# Reading an antibody interface on a Rhabditida glutathione transferase

The surface this antibody Fv covers is mostly helical, with hydrophobic side chains lying among charged and polar ones and short loops along its edges. It belongs to a glutathione transferase from Rhabditida, and the sequence shown may be just one domain. All structures and binding effects here are predicted by computer, not measured in a laboratory.

Target: MPSYQLIYWDARALAEVSRQLFVLSETPFEDIRITRDQWLKKYKEDSPLGKIPILIIDGKKLAQSHAIARYLARKFG

Starting design: VH: QVQLQQPGAELVRPGASVKLSCKASGYTFDASQMNWFKQRPDQGLEWIGRIFPLIDLIHYNQKFKDKAILTVDRSSSTAYMQLSSLTSEDSAVYYCTRLYLYVSGGYITDYWGQGTSVTVSS VL: DVVMTQTPLSLPVSLGDQASISCRSSQTFSNKYYGSFLHWYLQKPGQSPKLLIYKVSNRDSGVPDRFSGSGSGTDFTLKISRVEAEDLGVYFCSQLSLRSFTFGGGTKLEIK

Predicted starting complex, target first:
Amino acid sequence: MPSYQLIYWDARALAEVSRQLFVLSETPFEDIRITRDQWLKKYKEDSPLGKIPILIIDGKKLAQSHAIARYLARKFG
Amino acid sequence: QVQLQQPGAELVRPGASVKLSCKASGYTFDASQMNWFKQRPDQGLEWIGRIFPLIDLIHYNQKFKDKAILTVDRSSSTAYMQLSSLTSEDSAVYYCTRLYLYVSGGYITDYWGQGTSVTVSS
Amino acid sequence: DVVMTQTPLSLPVSLGDQASISCRSSQTFSNKYYGSFLHWYLQKPGQSPKLLIYKVSNRDSGVPDRFSGSGSGTDFTLKISRVEAEDLGVYFCSQLSLRSFTFGGGTKLEIK
Repeated sequence: MPSYQLIYWDARALAEVSRQLFVLSETPFEDIRITRDQWLKKYKEDSPLGKIPILIIDGKKLAQSHAIARYLARKFG
Repeated sequence: QVQLQQPGAELVRPGASVKLSCKASGYTFDASQMNWFKQRPDQGLEWIGRIFPLIDLIHYNQKFKDKAILTVDRSSSTAYMQLSSLTSEDSAVYYCTRLYLYVSGGYITDYWGQGTSVTVSS
Repeated sequence: DVVMTQTPLSLPVSLGDQASISCRSSQTFSNKYYGSFLHWYLQKPGQSPKLLIYKVSNRDSGVPDRFSGSGSGTDFTLKISRVEAEDLGVYFCSQLSLRSFTFGGGTKLEIK
């Protein structure tokens, strides 16, 4: 089973649909909620598009909220 | 605060169609899913389906796949359910609900519209 | 399809009595990561359902401690330790998964 890390603010907004799909599919994931400071110091430089949410799947990054949600919807069927 | 506005009643004839609305406010419409339920008098609640407005993902209860069509208008934060080929069996109260994800990873229906009473009569 | 069976269908009580409502599922739906999405709702006359208990035993905000939920596997119970007039109405258990969102048939709590 792949490891999943979903990175976003401590807010529902653009990440919430993806969180819902993980939980409804009974798929474990790491729900990583970052602060603005952590974004600027750690995550932004290593992000694919300088934006969140980011889904990390076995170390590979997928960006953009719509793309992440559609990927999960297809994956979980 | 969260609100789901539904019209109170619809009177329709057998064989017709009706389009029920559910206007949402007080939260980010795209960040949630909308669920629809049917309740007949003195009976339990039947799930019709859910829609994720962000990506137009729809899951239907198989029983209702040929009866109901779920849609959204994201610009007006409004969910719709169209019911077709109405019979007396479709006379019921129909609820829209917001499904909320708790921090512990559980889902609940945390807000319910007041319901639309549909009466199908000749 | 998961079928949720509630008993009894009608539960006449006197005020101050203890009430007990059973909910049985046709299959186990517990998940080792998220637990059981088994919830209890109360619908008072002329109102929409309101959440009482989520994930088997957790009271929603503002729900009095005379309400308690318990159970595991396929068997779940809602108890009301001392029934008050405001508790009258129809109680539903519910279950949620990716493919299924089902409610029990309801238990009407009413005065003898």

H: and L: mark the binder's heavy and light chains, and unprefixed residues belong to the target. Numbering runs sequentially along each chain. Every round mutates the working design, the best so far, and is compared with it.

## Round 1: H:L54F + H:H59F

In CDR-H2, H:L54 rests on V17 and H66, while H:H59 has no lasting target contact. What do two phenylalanines do here?

Prediction: The variant is predicted to bind more tightly and becomes the working design. H:F54 keeps the leucine's partners, reaches L14 and S65, and hydrogen-bonds to H66 through its backbone. H:F59 stays unengaged. Fuller packing at H:54 is a plausible reason, though the mutations are not tested separately.

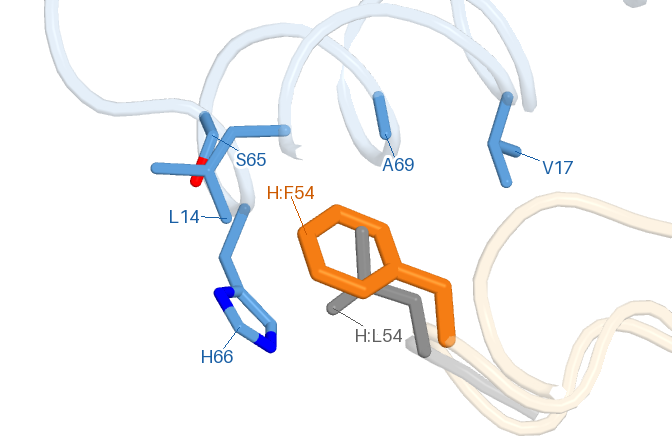
H:L54F beside L14, V17, S65, H66 and A69, with the old side chain gray, the new one orange and target residues blue. These views use one predicted model apiece and draw its polar contacts as dashes; the text goes by what most predictions agree on, which may be fewer bonds.

## Round 2: H:Y102E + L:Y34L + L:L98M

H:Y102 in CDR-H3 grazes R12. L:Y34 in CDR-L1 covers V23 and E26 through P28, hydrogen-bonding to the T27 backbone. L:L98 in CDR-L3 contacts L24, S25 and F76, with a backbone bond to L24. How does this combination fare?

Prediction: It scores below the working design. H:E102 forms a salt bridge with R12, but L:L34 retains only V23 and L:M98 only its packing on L24. The light chain's losses probably outweigh the new charge pair.

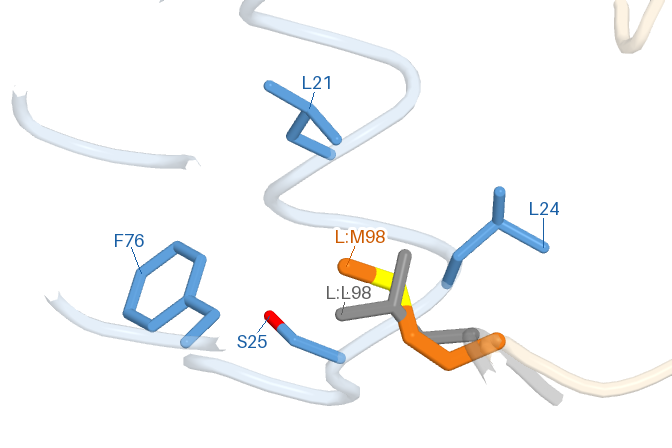
L:L98M with L21, L24, S25 and F76.

## Round 3: H:A31S + H:V103I

H:A31 in CDR-H1 touches E16, and its backbone hydrogen-bonds to Q20. H:V103 in CDR-H3 lies against R19, V23 and F29. Does slightly enlarging each matter?

Prediction: Predicted binding is about the same, and neither mutation is kept. H:S31 shifts to A13 while retaining the Q20 bond. H:I103 loses steady contact, but H:F52 and H:Y107 engage Q20, perhaps compensating.

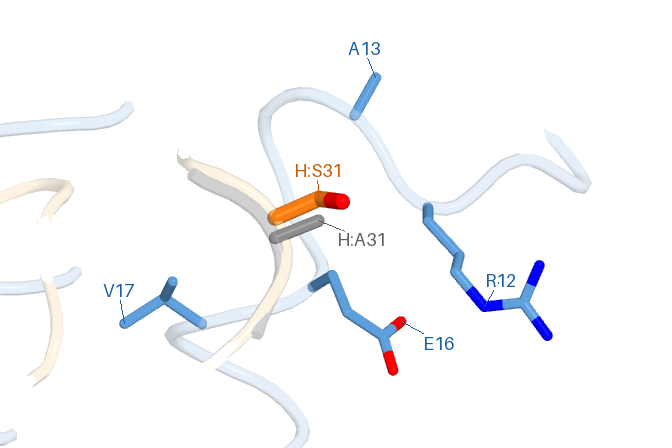
H:A31S with R12, A13, E16 and V17.

## Round 4: H:F54Y + H:I55N + H:Y102N

H:F54 sits among L14, V17, S65 and H66. Its neighbor H:I55 packs against H66, A69 and R70, with a backbone bond to R70, and H:Y102 skims R12. What follows from more polar side chains?

Prediction: The variant is predicted to bind far more weakly. H:Y54 hydrogen-bonds to S65 and H:N55 to the A69 backbone, but V17, H66 and R70 slip from their reach. H:N102 only brushes E16. The new bonds seem a poor exchange for close packing.

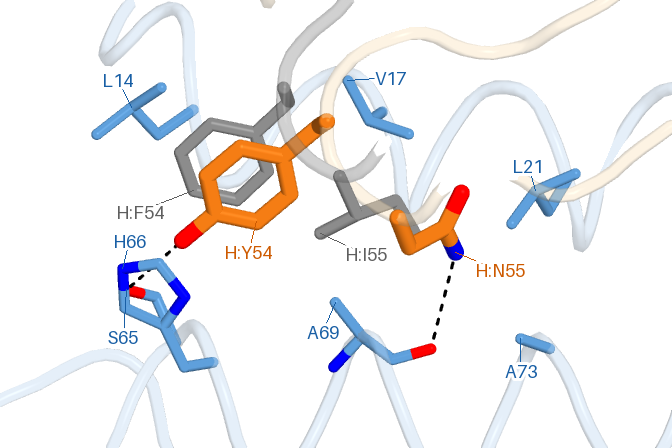
H:F54Y + H:I55N with L14, V17, L21, S65, H66, A69 and A73.

## Round 5: H:Q33F + L:N31K + L:Y34L

H:Q33 in CDR-H1 lightly touches Q20 and L24. In CDR-L1, L:N31 hydrogen-bonds to E26, and L:Y34 spans V23 and the adjoining loop. Which way does binding move?

Prediction: These mutations are predicted to impair binding. H:F33 packs against Q20 and L24, but L:K31 and L:L34 both disengage, even though lysine could pair with E26. A looser hold on the target loop is the likely cost.

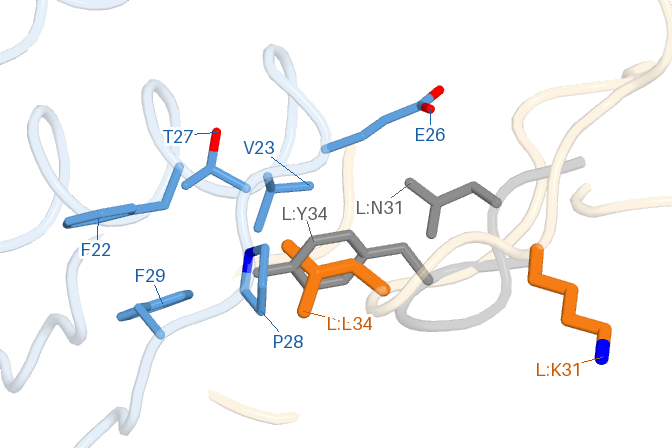
L:Y34L + L:N31K with F22, V23, E26, T27, P28 and F29.

## Round 6: H:A31S + H:Y100R

H:A31 meets E16 and Q20. H:Y100 in CDR-H3 packs against R12, E16 and Q20 and hydrogen-bonds to the first two. How do serine and arginine compare?

Prediction: The variant scores level with the working design, which stays in place. H:S31 makes only glancing contacts, and H:R100 brings a positive charge close to R12. The contacts do not explain why this costs so little.

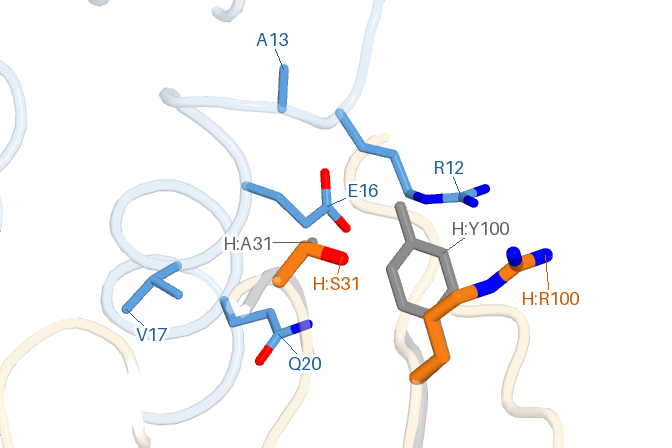
H:A31S + H:Y100R with R12, A13, E16, V17 and Q20.

## Round 7: L:Y34D + L:F37L + L:S97L

The CDR-L1 rings L:Y34 and L:F37 both lean on V23, the tyrosine also holding the T27 backbone. L:S97 in CDR-L3 just reaches L24. What is the effect of replacing all three?

Prediction: The result is predicted to bind worse. L:D34 leaves the target, L:L37 only skims V23 and L24, and L:L97 picks up E26. Smaller side chains probably cover V23 poorly, and aspartate may also be repelled by E26.

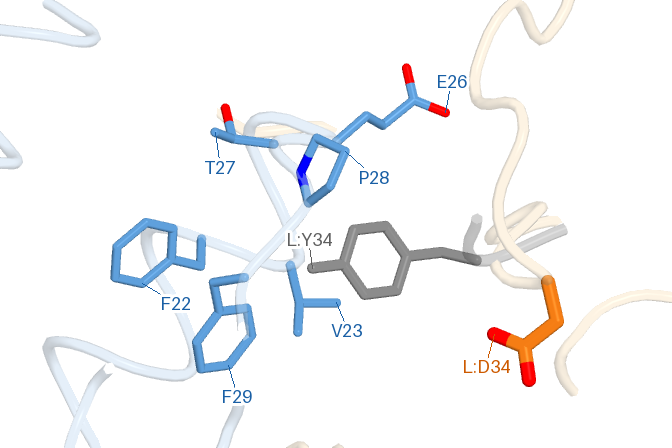
L:Y34D with F22, V23, E26, T27, P28 and F29.

## Round 8: L:F37W + L:S97Y + L:L98P

L:F37 contacts V23, L:S97 grazes L24, and L:L98 bonds backbone to backbone with L24 while packing against it, S25 and F76. How does the interface respond to larger rings and a proline?

Prediction: The variant scores far below the working design, and no reliable binding arrangement emerges. Proline lacks an amide hydrogen and restricts the backbone, which could disturb the L24 bond. Crowding by the rings is also possible.

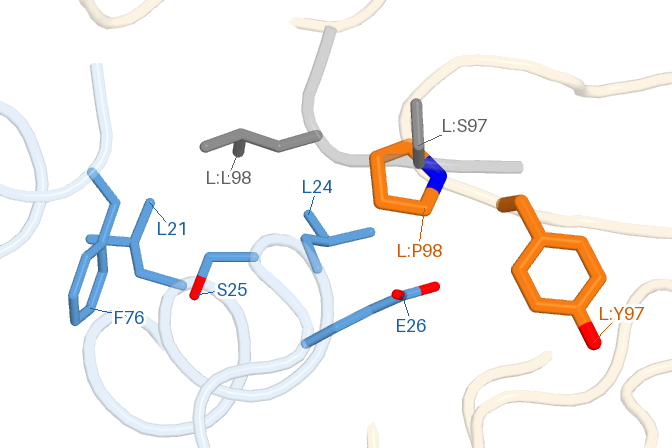
L:L98P + L:S97Y with L21, L24, S25, E26 and F76.

## Round 9: H:L57F + H:V103I

H:L57 in CDR-H2 lies between L21 and A73, and H:V103 contacts R19, V23 and F29. What does extra hydrophobic bulk do?

Prediction: The pair is predicted to improve binding, and both join the working design. H:F57 packs on A73 and R74, H:I103 on R19, Q20 and V23, and H:F59 now reaches G77. Since H:V103I was part of a neutral pair in round 3, the ring, which can lie along an arginine side chain, is the likelier contributor.

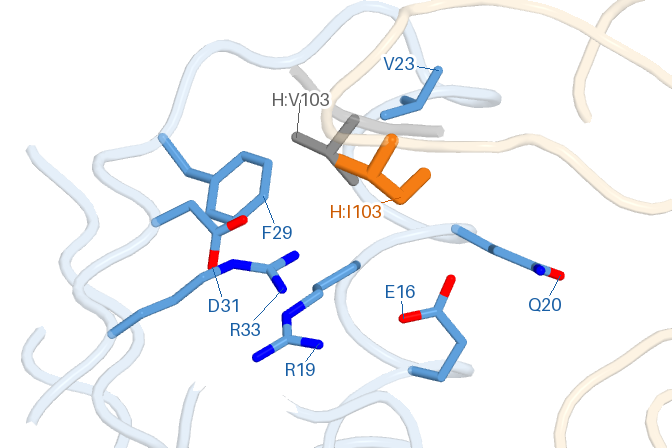
H:V103I with E16, R19, Q20, V23, F29, D31 and R33.

## Round 10: H:F52D + H:F54H + L:R99Y

In CDR-H2, H:F52 covers V17 and L21, and H:F54 spans L14, V17, S65, H66 and A69. L:R99 in CDR-L3 hydrogen-bonds to the G77 backbone. What comes of these substitutions?

Prediction: Much weaker binding is predicted, and the binder cannot be placed with confidence. A charged aspartate facing V17 and L21 is a plausible problem, although the other mutations may contribute.

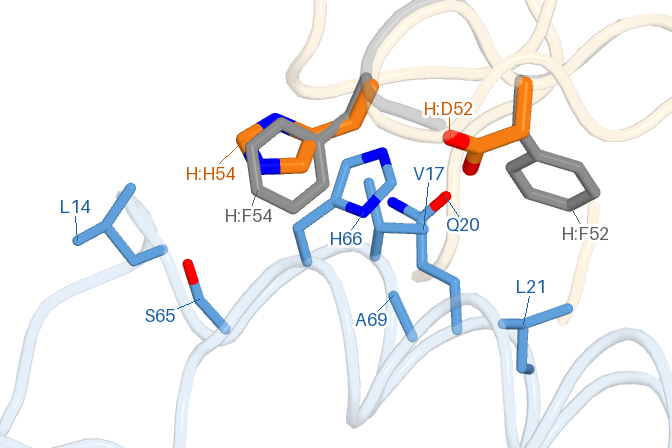
H:F54H + H:F52D laid onto the earlier design's pose, with L14, V17, Q20, L21, S65, H66 and A69.

## Round 11: H:F54L + H:F57L

H:F54 fills the area around V17 and H66, while H:F57 lies along A73 and R74. How do the original leucines perform now?

Prediction: They are predicted to bind far worse. H:L54 keeps only V17 and H66, and H:L57 only A73. Leucine is also hydrophobic, so the size and flat shape of the rings appear to matter.

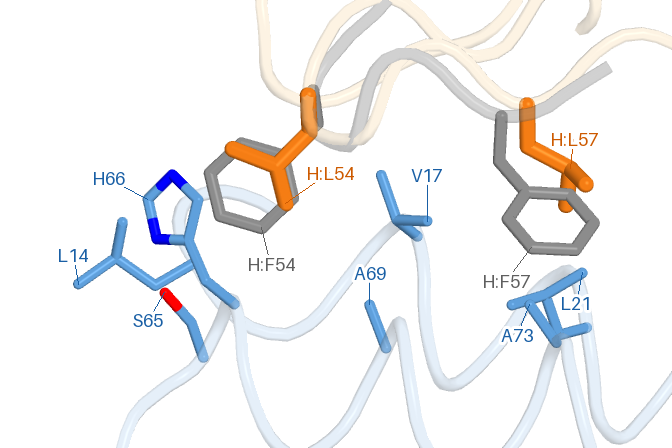
H:F54L + H:F57L with L14, V17, L21, S65, H66, A69 and A73.

## Round 12: H:D56G + H:F57L

H:D56 in CDR-H2 has slight contact with R70, next to where H:F57 meets A73 and R74. What happens with glycine and leucine here?

Prediction: This pair scores far below the working design. H:G56 makes no steady contact, H:L57 misses R74, and H:I55 loses its backbone bond to R70. Glycine may loosen the loop while removing a negative charge near R70.

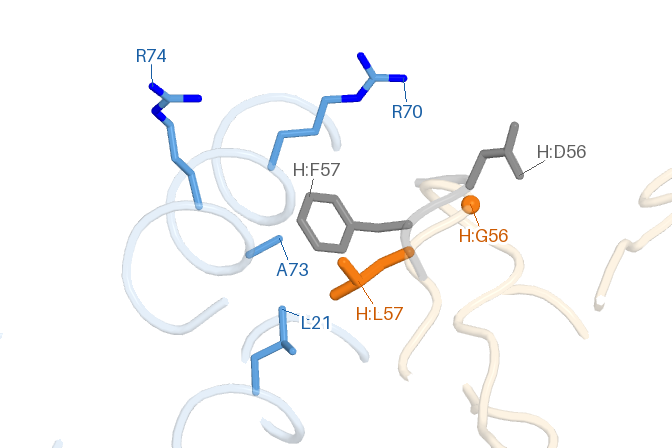
H:F57L + H:D56G with L21, R70, A73 and R74.

## Round 13: H:F52D + H:F57V

H:F52 rests on V17 and L21, and H:F57 on A73 and R74. Do aspartate and valine change the outlook?

Prediction: The variant is predicted to bind far more weakly, with no dependable model of the complex. Valine is probably too short to replace the ring. H:F52D again accompanies a large drop, but is never tested alone.

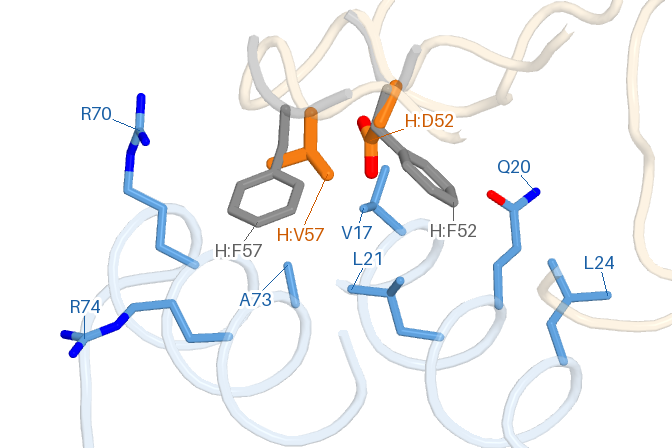
H:F52D + H:F57V with V17, Q20, L21, L24, R70, A73 and R74.

## Round 14: H:F57L + L:S97H

H:F57 contacts A73 and R74, whereas L:S97 sits at the fringe of L24. Where does this pair land?

Prediction: It scores below the working design. L:H97 gains a hydrogen bond to E26, but H:L57 loses R74 and H:F59 loses G77. Every variant that shrinks H:F57 fares worse, suggesting that the ring matters despite the differing companion mutations.

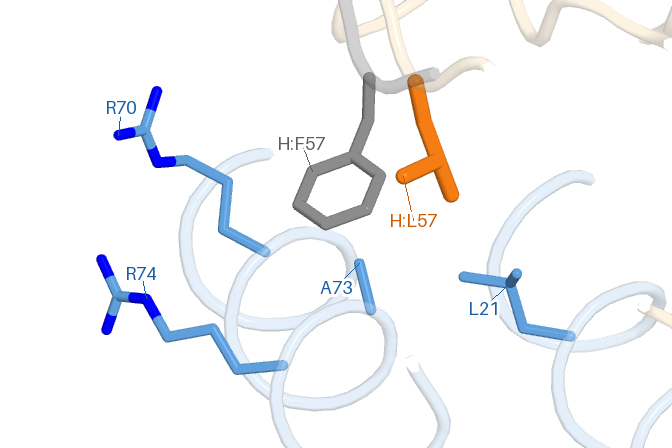
H:F57L with L21, R70, A73 and R74.

## Round 15: H:A31S + H:S104P + L:N31R

H:A31 touches E16 and bonds to Q20, H:S104 in CDR-H3 has no stable contact, and L:N31 packs against E26. What do serine, proline and arginine bring?

Prediction: The variant is predicted to bind better, and all three mutations enter the working design. H:S31 keeps the Q20 bond, while H:P104 and L:R31 merely brush R33 and E26, respectively. Their neighbors gain backbone hydrogen bonds: H:I103 to R33, and L:K32 and L:Y33 to E26. The benefit may come from loop shape, though no single mutation can be credited.

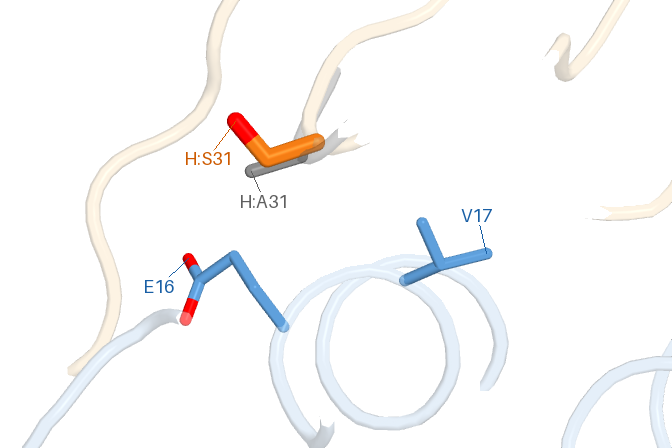
H:A31S with E16 and V17.

## Round 16: H:F59E + L:Y33R

H:F59 now packs against L21, A73 and G77. L:Y33 in CDR-L1 lies on E26 and P28, with a backbone bond to E26. How do charged residues fare here?

Prediction: They are predicted to impair binding severely, leaving the binder's placement uncertain. Glutamate likely suits the nonpolar patch poorly, and arginine may not reproduce the ring's fit against P28.

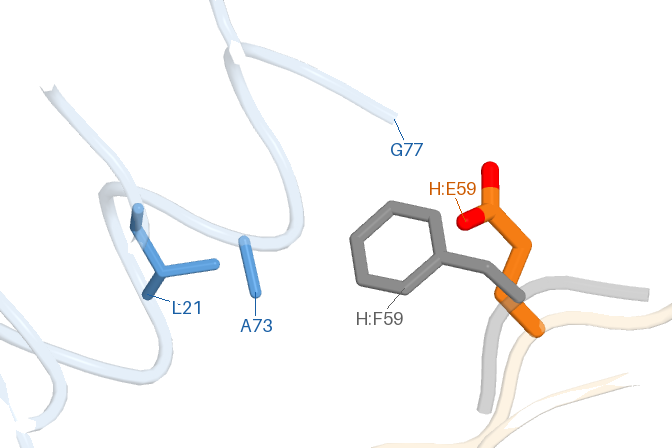
H:F59E laid onto the earlier design's pose, with L21, A73 and G77.

## Round 17: H:I55S + L:Y33L

H:I55 packs against H66, A69 and R70 and bonds to R70 through its backbone. L:Y33 holds E26 and P28. What is the effect of smaller side chains?

Prediction: The variant is predicted to bind much worse. H:S55 scarcely reaches A69, L:L33 keeps only P28, and L:K32 loses its bond to E26. As with asparagine in round 4, a polar H:55 seems unable to replace isoleucine's packing, though the light-chain losses may matter too.

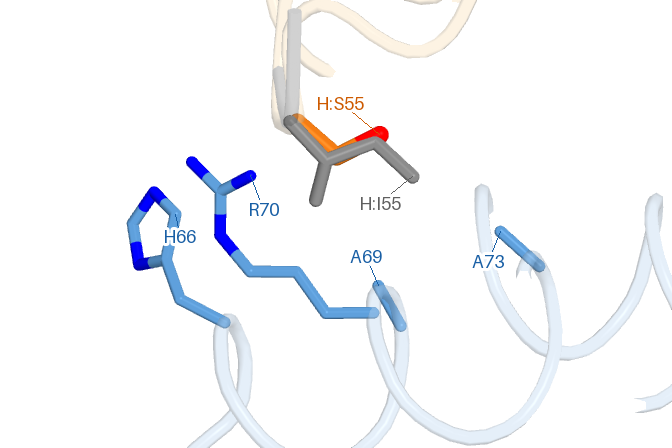
H:I55S with H66, A69, R70 and A73.

## The resulting design

The best design comes from round 15 and carries H:A31S + H:L54F + H:L57F + H:H59F + H:V103I + H:S104P + L:N31R. It is predicted to bind far more tightly than the start, with a confidently modelled interface.

Final design: VH: QVQLQQPGAELVRPGASVKLSCKASGYTFDSSQMNWFKQRPDQGLEWIGRIFPFIDFIFYNQKFKDKAILTVDRSSSTAYMQLSSLTSEDSAVYYCTRLYLYIPGGYITDYWGQGTSVTVSS VL: DVVMTQTPLSLPVSLGDQASISCRSSQTFSRKYYGSFLHWYLQKPGQSPKLLIYKVSNRDSGVPDRFSGSGSGTDFTLKISRVEAEDLGVYFCSQLSLRSFTFGGGTKLEIK

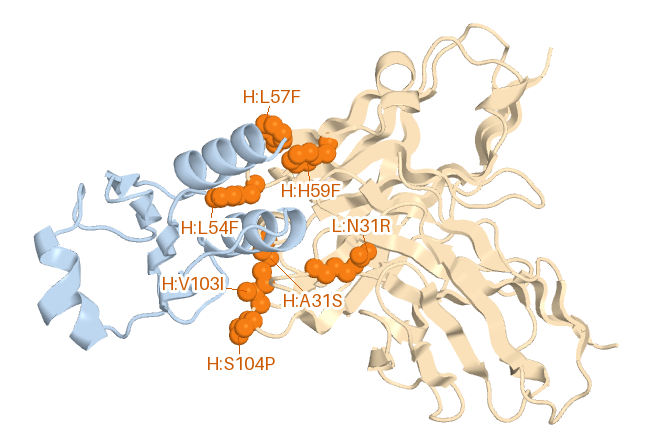
The whole final complex, with the target pale blue, the binder pale orange and side chains that differ from the start as orange spheres.

## What this target wants

The predictions favor a broad hydrophobic CDR-H2 across the target's helices: phenylalanine at H:52 over V17 and L21, at H:54 between L14 and H66, at H:57 along A73 and R74, and at H:59 near L21 and G77, with isoleucine at H:55 against A69 and R70.

In the light chain, they favor aromatic L:Y33, L:Y34 and L:F37 around V23 and the E26 to F29 loop, and leucine at L:98 with its backbone bond to L24. CDR-H3 adds hydrophobic H:L101 and H:I103 over V23, while H:31 and H:100 appear more tolerant of change.

The predictions disfavor charges facing the hydrophobic patches, smaller replacements for the rings at H:54, H:57 and L:34, proline at L:98, and giving up packing for an isolated hydrogen bond or salt bridge. Because mutations always come in groups, each position's preference remains an inference.